# Interface edits in a minibinder against a Geminicoccus ester cyclase

The binder, a helical protein of 68 residues, covered a mostly helical surface of the Geminicoccus ester cyclase, where a small nonpolar patch lay among histidines, glutamines and charged side chains. All structures and effects on binding described here were computed, and none was measured experimentally.

Target sequence: MLSTLETWARRVWAERDPIAIHELSASDIRMHGLGPQPLVGPDAYQAFHQQVCHLFVETRLVVHNHLEQGEWLAARCTFVGRTADGREASAEGAVFARIADGKVLEGYNYFDLIGMFTQLGQLPADTLECCMNGQGVGGNG

Starting binder sequence: SGPEEEEFRASIRRIEAGDPEDAERLAQLAVDLYVRIKAAGGNDELKDRARELNRRWSAEYRRQVEAQ

Predicted structure:
Amino acid sequence: MLSTLETWARRVWAERDPIAIHELSASDIRMHGLGPQPLVGPDAYQAFHQQVCHLFVETRLVVHNHLEQGEWLAARCTFVGRTADGREASAEGAVFARIADGKVLEGYNYFDLIGMFTQLGQLPADTLECCMNGQGVGGNG
Amino acid sequence: SGPEEEEFRASIRRIEAGDPEDAERLAQLAVDLYVRIKAAGGNDELKDRARELNRRWSAEYRRQVEAQ
Repeated sequence: MLSTLETWARRVWAERDPIAIHELSASDIRMHGLGPQPLVGPDAYQAFHQQVCHLFVETRLVVHNHLEQGEWLAARCTFVGRTADGREASAEGAVFARIADGKVLEGYNYFDLIGMFTQLGQLPADTLECCMNGQGVGGNG
Repeated sequence: SGPEEEEFRASIRRIEAGDPEDAERLAQLAVDLYVRIKAAGGNDELKDRARELNRRWSAEYRRQVEAQ
């Protein structure tokens, strides 16, 4: 299971190889936590991957410690991206994935995207604080 | 099989002969071709050729982006 996740991290993200998505995914793969709806099938994940690769010219998924039970792997991860103008941003997170026969069957992805987009300057630095105080961002109605 | 395989080979030739100005689109066409070959019960040779085309055009696109 870990070798499949590490191969995904290397081929899909470090090498930015969209064909690896099709090779390492079950045909009915479901990927949650990457948008308002689950990504169903390798084509949906590839569209997401392309969107991320347009935002960042370099990408990396660092796999840290992990836990396994049955077909399930839980791993603490860091996603790192660099933009064309040289800004670097990261999101700490975790993946919870069901993996069998060297293929990802389903995944649940939990990354600090507020932190990442704040680092990129696309969200105000106080976004999380405002939200935790029951207020929106931007403030001007 | 025979006619479908010829269509894949024709697609390989078109992508291979593509204009570098279209590098990102050509890289995506190579992925689409790989997926079609795999879905058809795919000849490993043809899948490998599509993979190589994606690698070539992706590298060309990256060079273009980094030159900006």

Each mutant was made from the template, meaning the best design so far, which was initially the starting binder.

## Lys38Trp and Arg51Tyr

Binder Lys38, in helix 2, hydrogen-bonded to the backbone of target His22. Binder Arg51, in helix 3, lay against target Ile19, near Arg11, and formed a salt bridge with target Glu23. Modelling these edits suggested far poorer binding. No reliable complex emerged, possibly because the rings could not reproduce the polar contacts of two flexible cations.

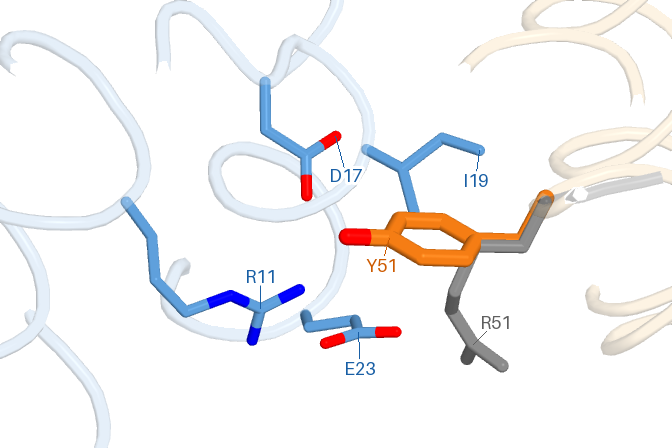
Arg51Tyr overlaid on the template pose, with the old side chain gray, the new one orange, and target Arg11, Ile19 and Glu23 blue. These views use one predicted model apiece and draw its polar contacts as dashes; the text goes by what most predictions agree on, which may be fewer bonds.

## Val31Tyr and Val35Gln

In binder helix 2, Val31 rested on target Pro18 and Val35 on target His22. In this mutant, the predicted interaction was greatly weakened. The binder's placement became uncertain, perhaps because larger side chains crowded a close-fitting surface.

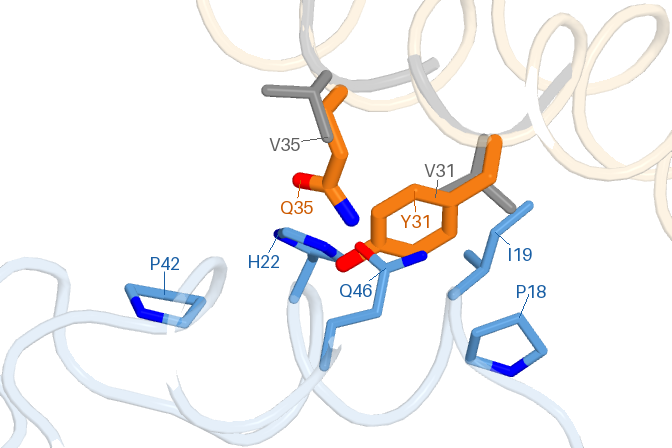
Val31Tyr and Val35Gln overlaid on the template pose, beside target Pro18, Ile19 and His22.

## Val31Leu and Val35Ser

The same valines, over target Pro18 and His22, became a longer leucine and a small polar serine. The computed result was much weaker binding, without a dependable pose. Both the compact shape and the nonpolar surface of valine may have mattered.

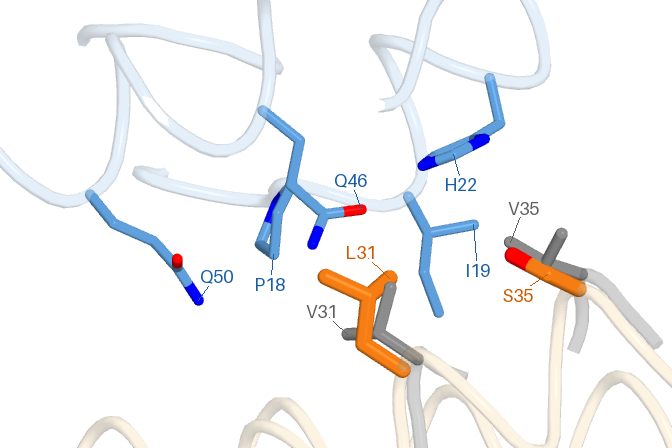
Val31Leu and Val35Ser with target Pro18, Ile19 and His22.

## Ala50Leu and Arg62Glu

In binder helix 3, Ala50 grazed target Ile19, and Arg62 lay near the like charge of target Arg16. Here the edits kept predicted binding about steady, and neither was retained. Leu50 remained peripheral, while Glu62 formed a salt bridge with target Arg16. The cost of stripping water from the charges may have offset their attraction.

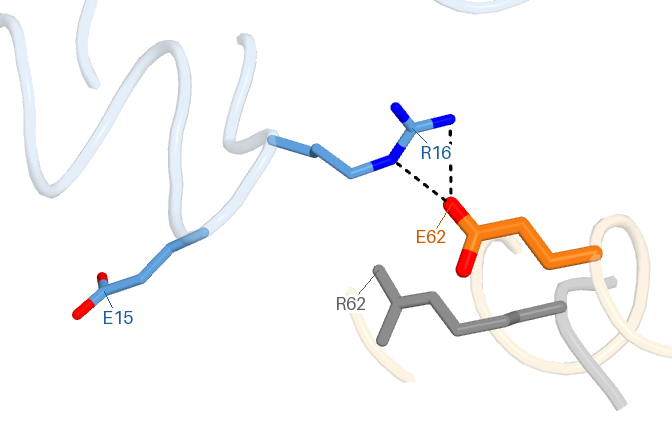
Arg62Glu with target Glu15 and Arg16.

## Ala50Asp and Arg62Leu

The same binder positions, beside target Ile19 and Arg16, received aspartate and leucine. Modelling suggested far poorer binding and left the interface unresolved. Aspartate, a poor helix former, may have been ill suited to the edge of a nonpolar patch, although its effect was not isolated.

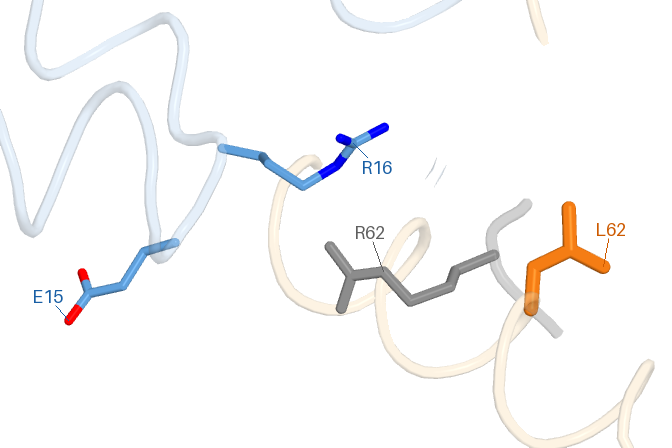
Arg62Leu overlaid on the template pose, beside target Glu15 and Arg16.

## Gln28Arg and Val35Thr

Binder Gln28, in helix 2, hydrogen-bonded to target Gln46, and Val35 met target His22. In this mutant, the predicted interaction was weakened. Thr35, shaped like valine, preserved its contact, whereas Arg28 lost the bond and only brushed target Gln50. That loss was a plausible cause.

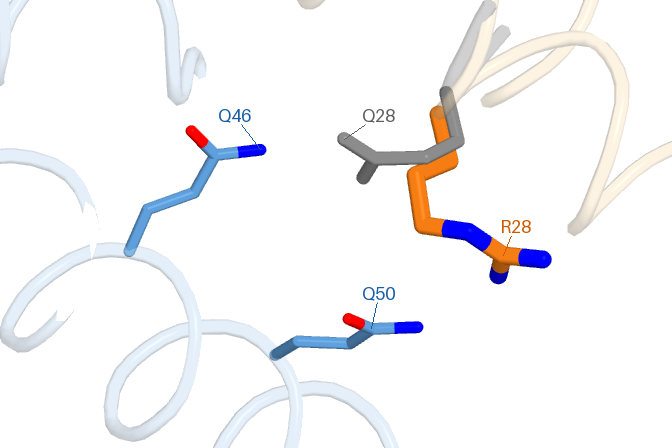
Gln28Arg with target Gln46 and Gln50.

## Val31Asn and Arg51Trp

Binder Val31 covered target Pro18, while Arg51 engaged target Ile19 and Glu23. Computation gave much weaker binding and no credible arrangement of the pair. Asparagine probably suited the proline ring poorly, and tryptophan could not supply a salt bridge.

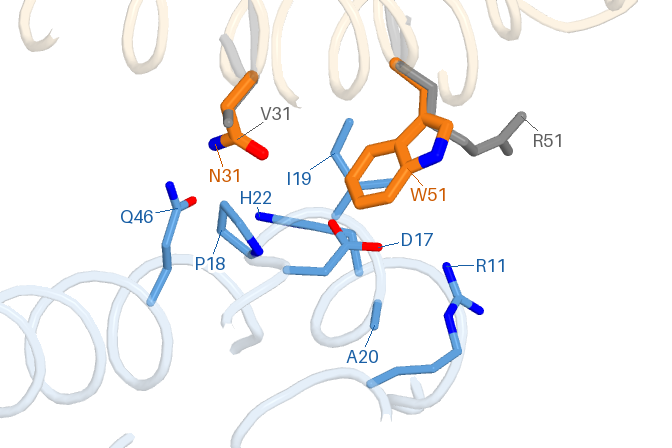
Val31Asn and Arg51Trp overlaid on the template pose, beside target Arg11, Pro18 and Ile19.

## Tyr34Phe and Lys38Arg

Binder Tyr34, in helix 2, lay across target Ile19 and Glu23 and hydrogen-bonded to the latter. Lys38 bonded to the backbone of target His22. Here the edits raised predicted binding, and both entered the template. Phe34 kept the packing without the hydroxyl bond, and Arg38 kept the backbone bond despite approaching the positive charge of target Lys103. Either a more hydrophobic ring or arginine's broader set of hydrogen-bond donors may have helped.

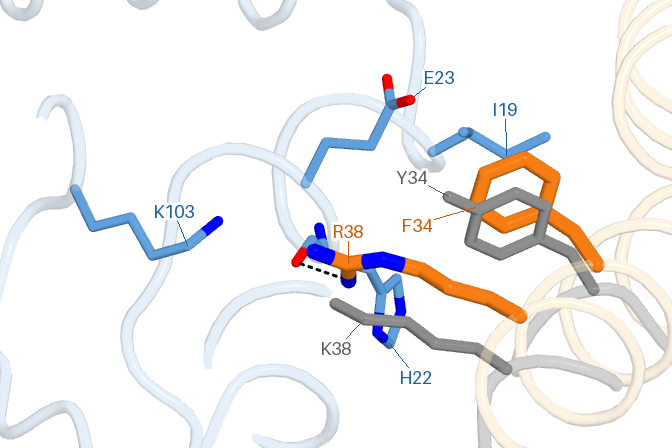
Tyr34Phe and Lys38Arg with target Ile19, His22, Glu23 and Lys103.

## Gln28Asn and Arg38Tyr

Binder Gln28 and Arg38 bonded to target Gln46 and the target His22 backbone, respectively. Modelling their replacement suggested far poorer binding. Both bonds disappeared, leaving Asn28 in marginal contact with target Gln50 and Tyr38 with target Lys103. The shorter amide and the rigid ring probably could not reach the former partners.

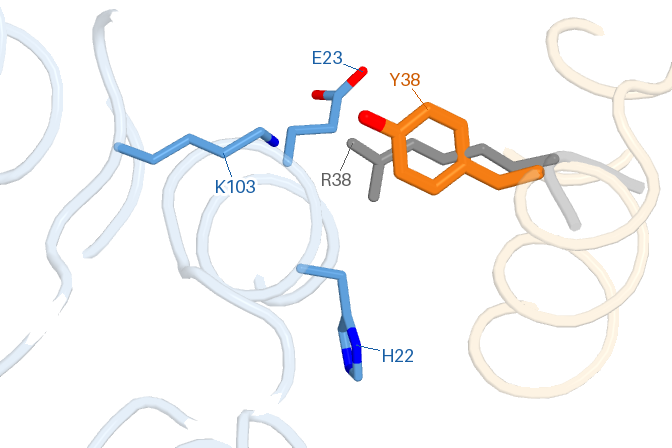
Arg38Tyr with target His22, Glu23 and Lys103.

## Arg38Tyr and Tyr61Arg

Binder Arg38 held the target His22 backbone, while Tyr61, in helix 3, skimmed target His54. In this mutant, the predicted interaction was severely weakened, and the binder could not be placed with confidence. Tyr38, shared with the preceding mutant, was the likelier cause, though it was never tested alone.

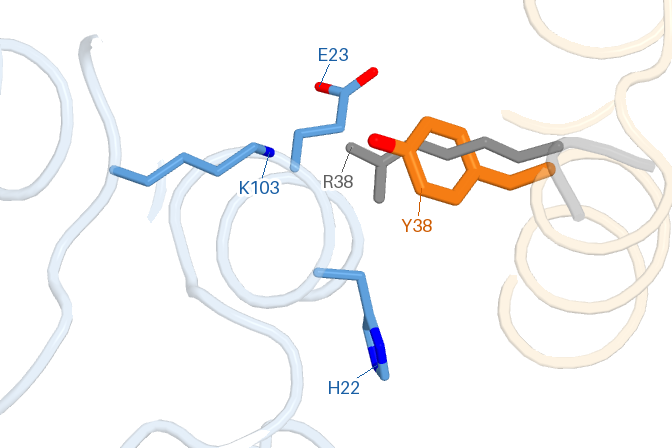
Arg38Tyr beside target His22, Glu23 and Lys103.

## Glu24His and Arg51Gly

In the template, Glu24 of helix 2 hydrogen-bonded to target Gln50 and His54, and Arg51 contacted target Ile19 and Glu23. The computed outcome was much weaker binding, with no settled pose. Glycine offered no side chain for packing or ion pairing and may have loosened helix 3, while histidine may have matched glutamate's partners poorly.

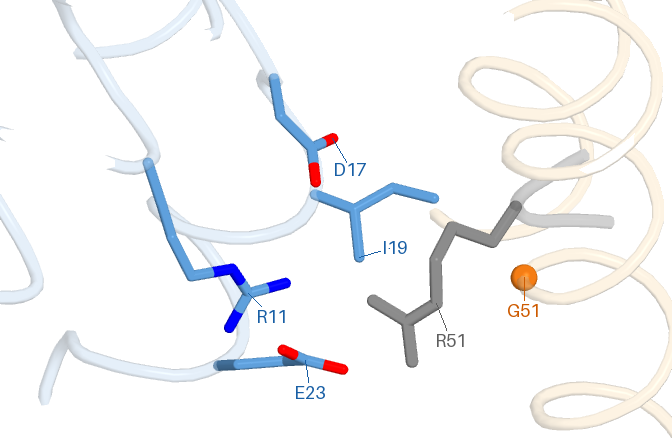
Arg51Gly with target Arg11, Ile19 and Glu23.

## Glu24Phe and Val35Glu

Binder Glu24 bonded to target Gln50 and His54, and Val35 rested on target His22. Here the edits sharply lowered predicted binding, and no contacts could be assigned reliably. Removing a hydrogen-bond acceptor and putting charge into a packing site could each have contributed.

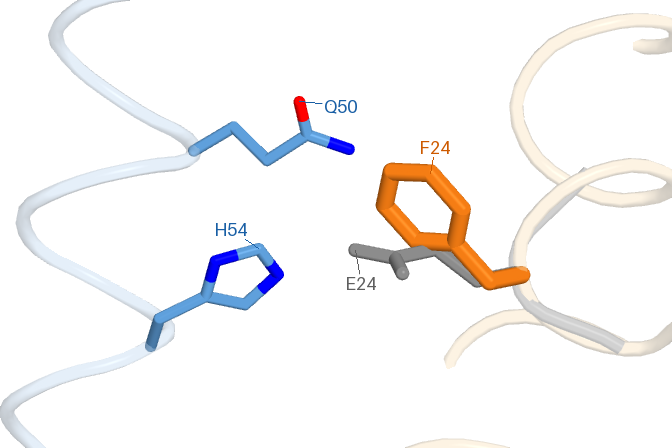
Glu24Phe overlaid on the template pose, beside target Gln50 and His54.

## Glu4Gln and Arg62Gln

Binder Glu4, in helix 1, had no persistent target contact. In the current template, Arg62 bonded to the backbone of target Val57 and formed a salt bridge with target Glu58, but lay near target Arg16 and Arg82. Modelling suggested better binding, and both edits were carried forward. Gln62 kept the backbone bond while shedding the salt bridge and the like-charge contacts. Reduced repulsion may have helped, but the earlier mutant containing Glu62 had brought no gain, and Gln4 could have acted indirectly.

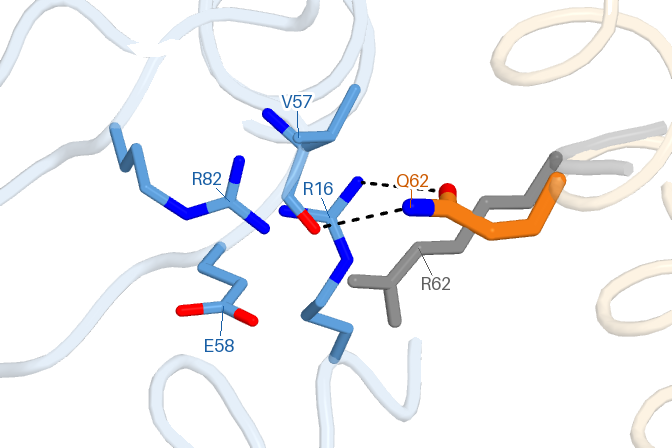
Arg62Gln with target Arg16, Val57, Glu58 and Arg82.

## Arg25Glu and Ser58Tyr

Neither binder Arg25, in helix 2, nor Ser58, in helix 3, touched the target consistently. In this mutant, the predicted interaction was strengthened, and both edits joined the template. Glu25 still had no partner, but Tyr58 hydrogen-bonded to target Arg16. Tyrosine probably spanned a gap too wide for serine, although the charge reversal might also have contributed.

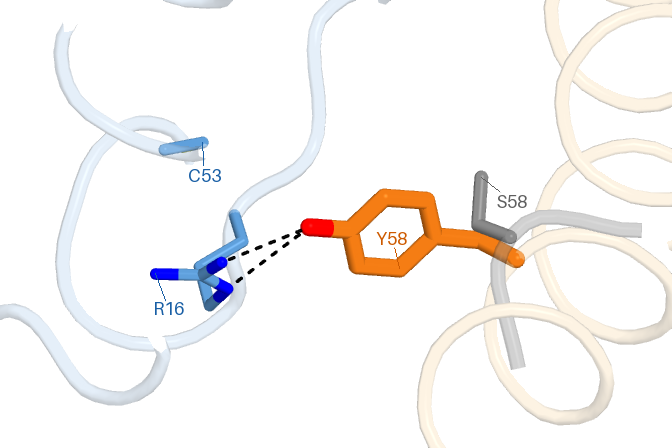
Ser58Tyr with target Arg16 and Cys53.

## Glu24Tyr and Asn54Phe

Binder Glu24 bonded to target Gln50 and His54 and leaned against the latter, while Asn54, in helix 3, adjoined target Ile19. Computation gave far weaker binding. Phe54 spread over target Asp17, Pro18 and Ile19, but Tyr24 retained only the bond to target Gln50, and binder Gln28 lost its bond to target Gln46. The added bulk may have displaced helix 2 from its polar partners.

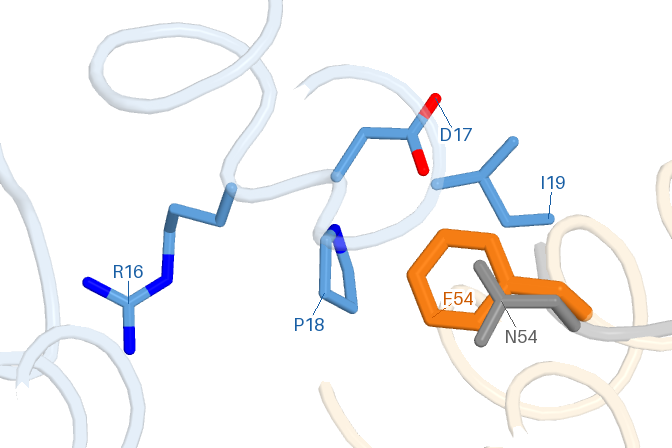
Asn54Phe with target Asp17, Pro18 and Ile19.

## Arg38Gln and Asn54Gly

Binder Arg38 reached the target His22 backbone, and Asn54 touched target Ile19. Here the edits greatly lowered predicted binding, leaving the complex poorly defined. Glutamine may have been too short for the backbone bond, and glycine may have cost both packing and helix stability.

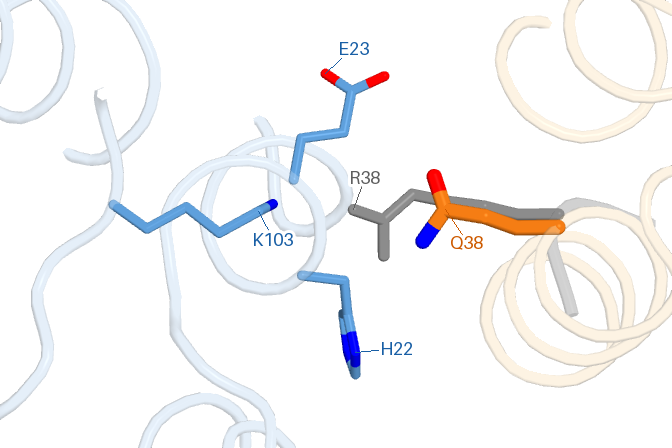
Arg38Gln with target His22, Glu23 and Lys103.

## Phe34Leu and Tyr58Glu

Binder Phe34 covered target Ile19 and Glu23, and Tyr58 bonded to target Arg16. Modelling suggested far poorer binding and yielded no trustworthy pose. Loss of aromatic surface and reach may have outweighed any attraction between the new glutamate and target Arg16.

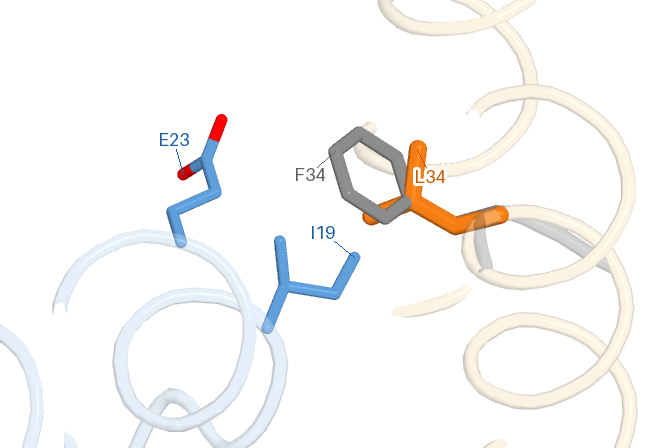
Phe34Leu overlaid on the template pose, beside target Ile19 and Glu23.

## Arg38Lys and Tyr58Ala

Binder Arg38 and Tyr58 bonded to the target His22 backbone and target Arg16, respectively. In this mutant, the predicted interaction was weakened. Lys38 only grazed target His22 and Ala58 had no lasting contact, although binder Asn54 gained packing against target Pro18. Both lost bonds may have mattered, but lysine had made the backbone bond in the starting binder.

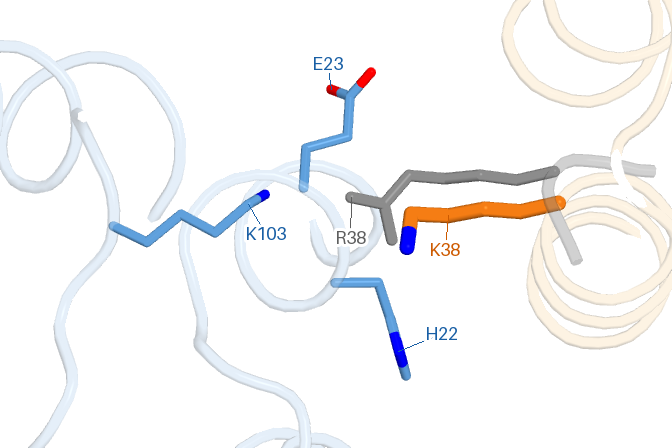
Arg38Lys with target His22, Glu23 and Lys103.

## Combined edits and target preferences

The best design carried Glu4Gln, Arg25Glu, Tyr34Phe, Lys38Arg, Ser58Tyr and Arg62Gln. It was predicted to bind far better than the starting binder, through a confidently modelled interface.

Final binder sequence: SGPQEEEFRASIRRIEAGDPEDAEELAQLAVDLFVRIRAAGGNDELKDRARELNRRWYAEYQRQVEAQ

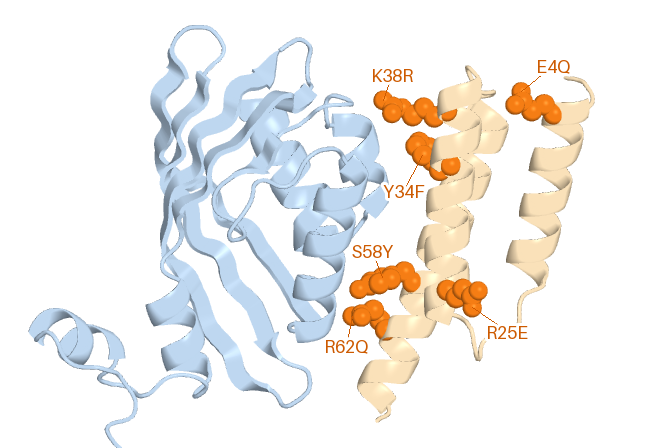
The final complex, with the target pale blue, the binder pale orange and side chains differing from the start as orange spheres.

Because edits came in pairs, preferences at single positions remained inferences. At the centre, the predictions favored compact valines at binder positions 31 and 35 and phenylalanine at 34, covering target Pro18, Ile19 and His22. Alongside these, they favored binder Arg38 for the target His22 backbone, Arg51 for target Glu23 and Asn54 against target Ile19. Binder Arg55, never edited, bonded to the backbone of target Glu15 and Arg16.

Around the edges, the predictions favored hydrogen-bonding side chains of suitable reach: binder Glu24 and Gln28 toward target Gln46, Gln50 and His54, and neutral binder Tyr58 and Gln62 toward target Arg16 and the Val57 backbone. They disfavored mutants with larger or polar replacements for the valines, aromatic rings at binder positions 24, 38, 51 or 54, or glycine in helix 3.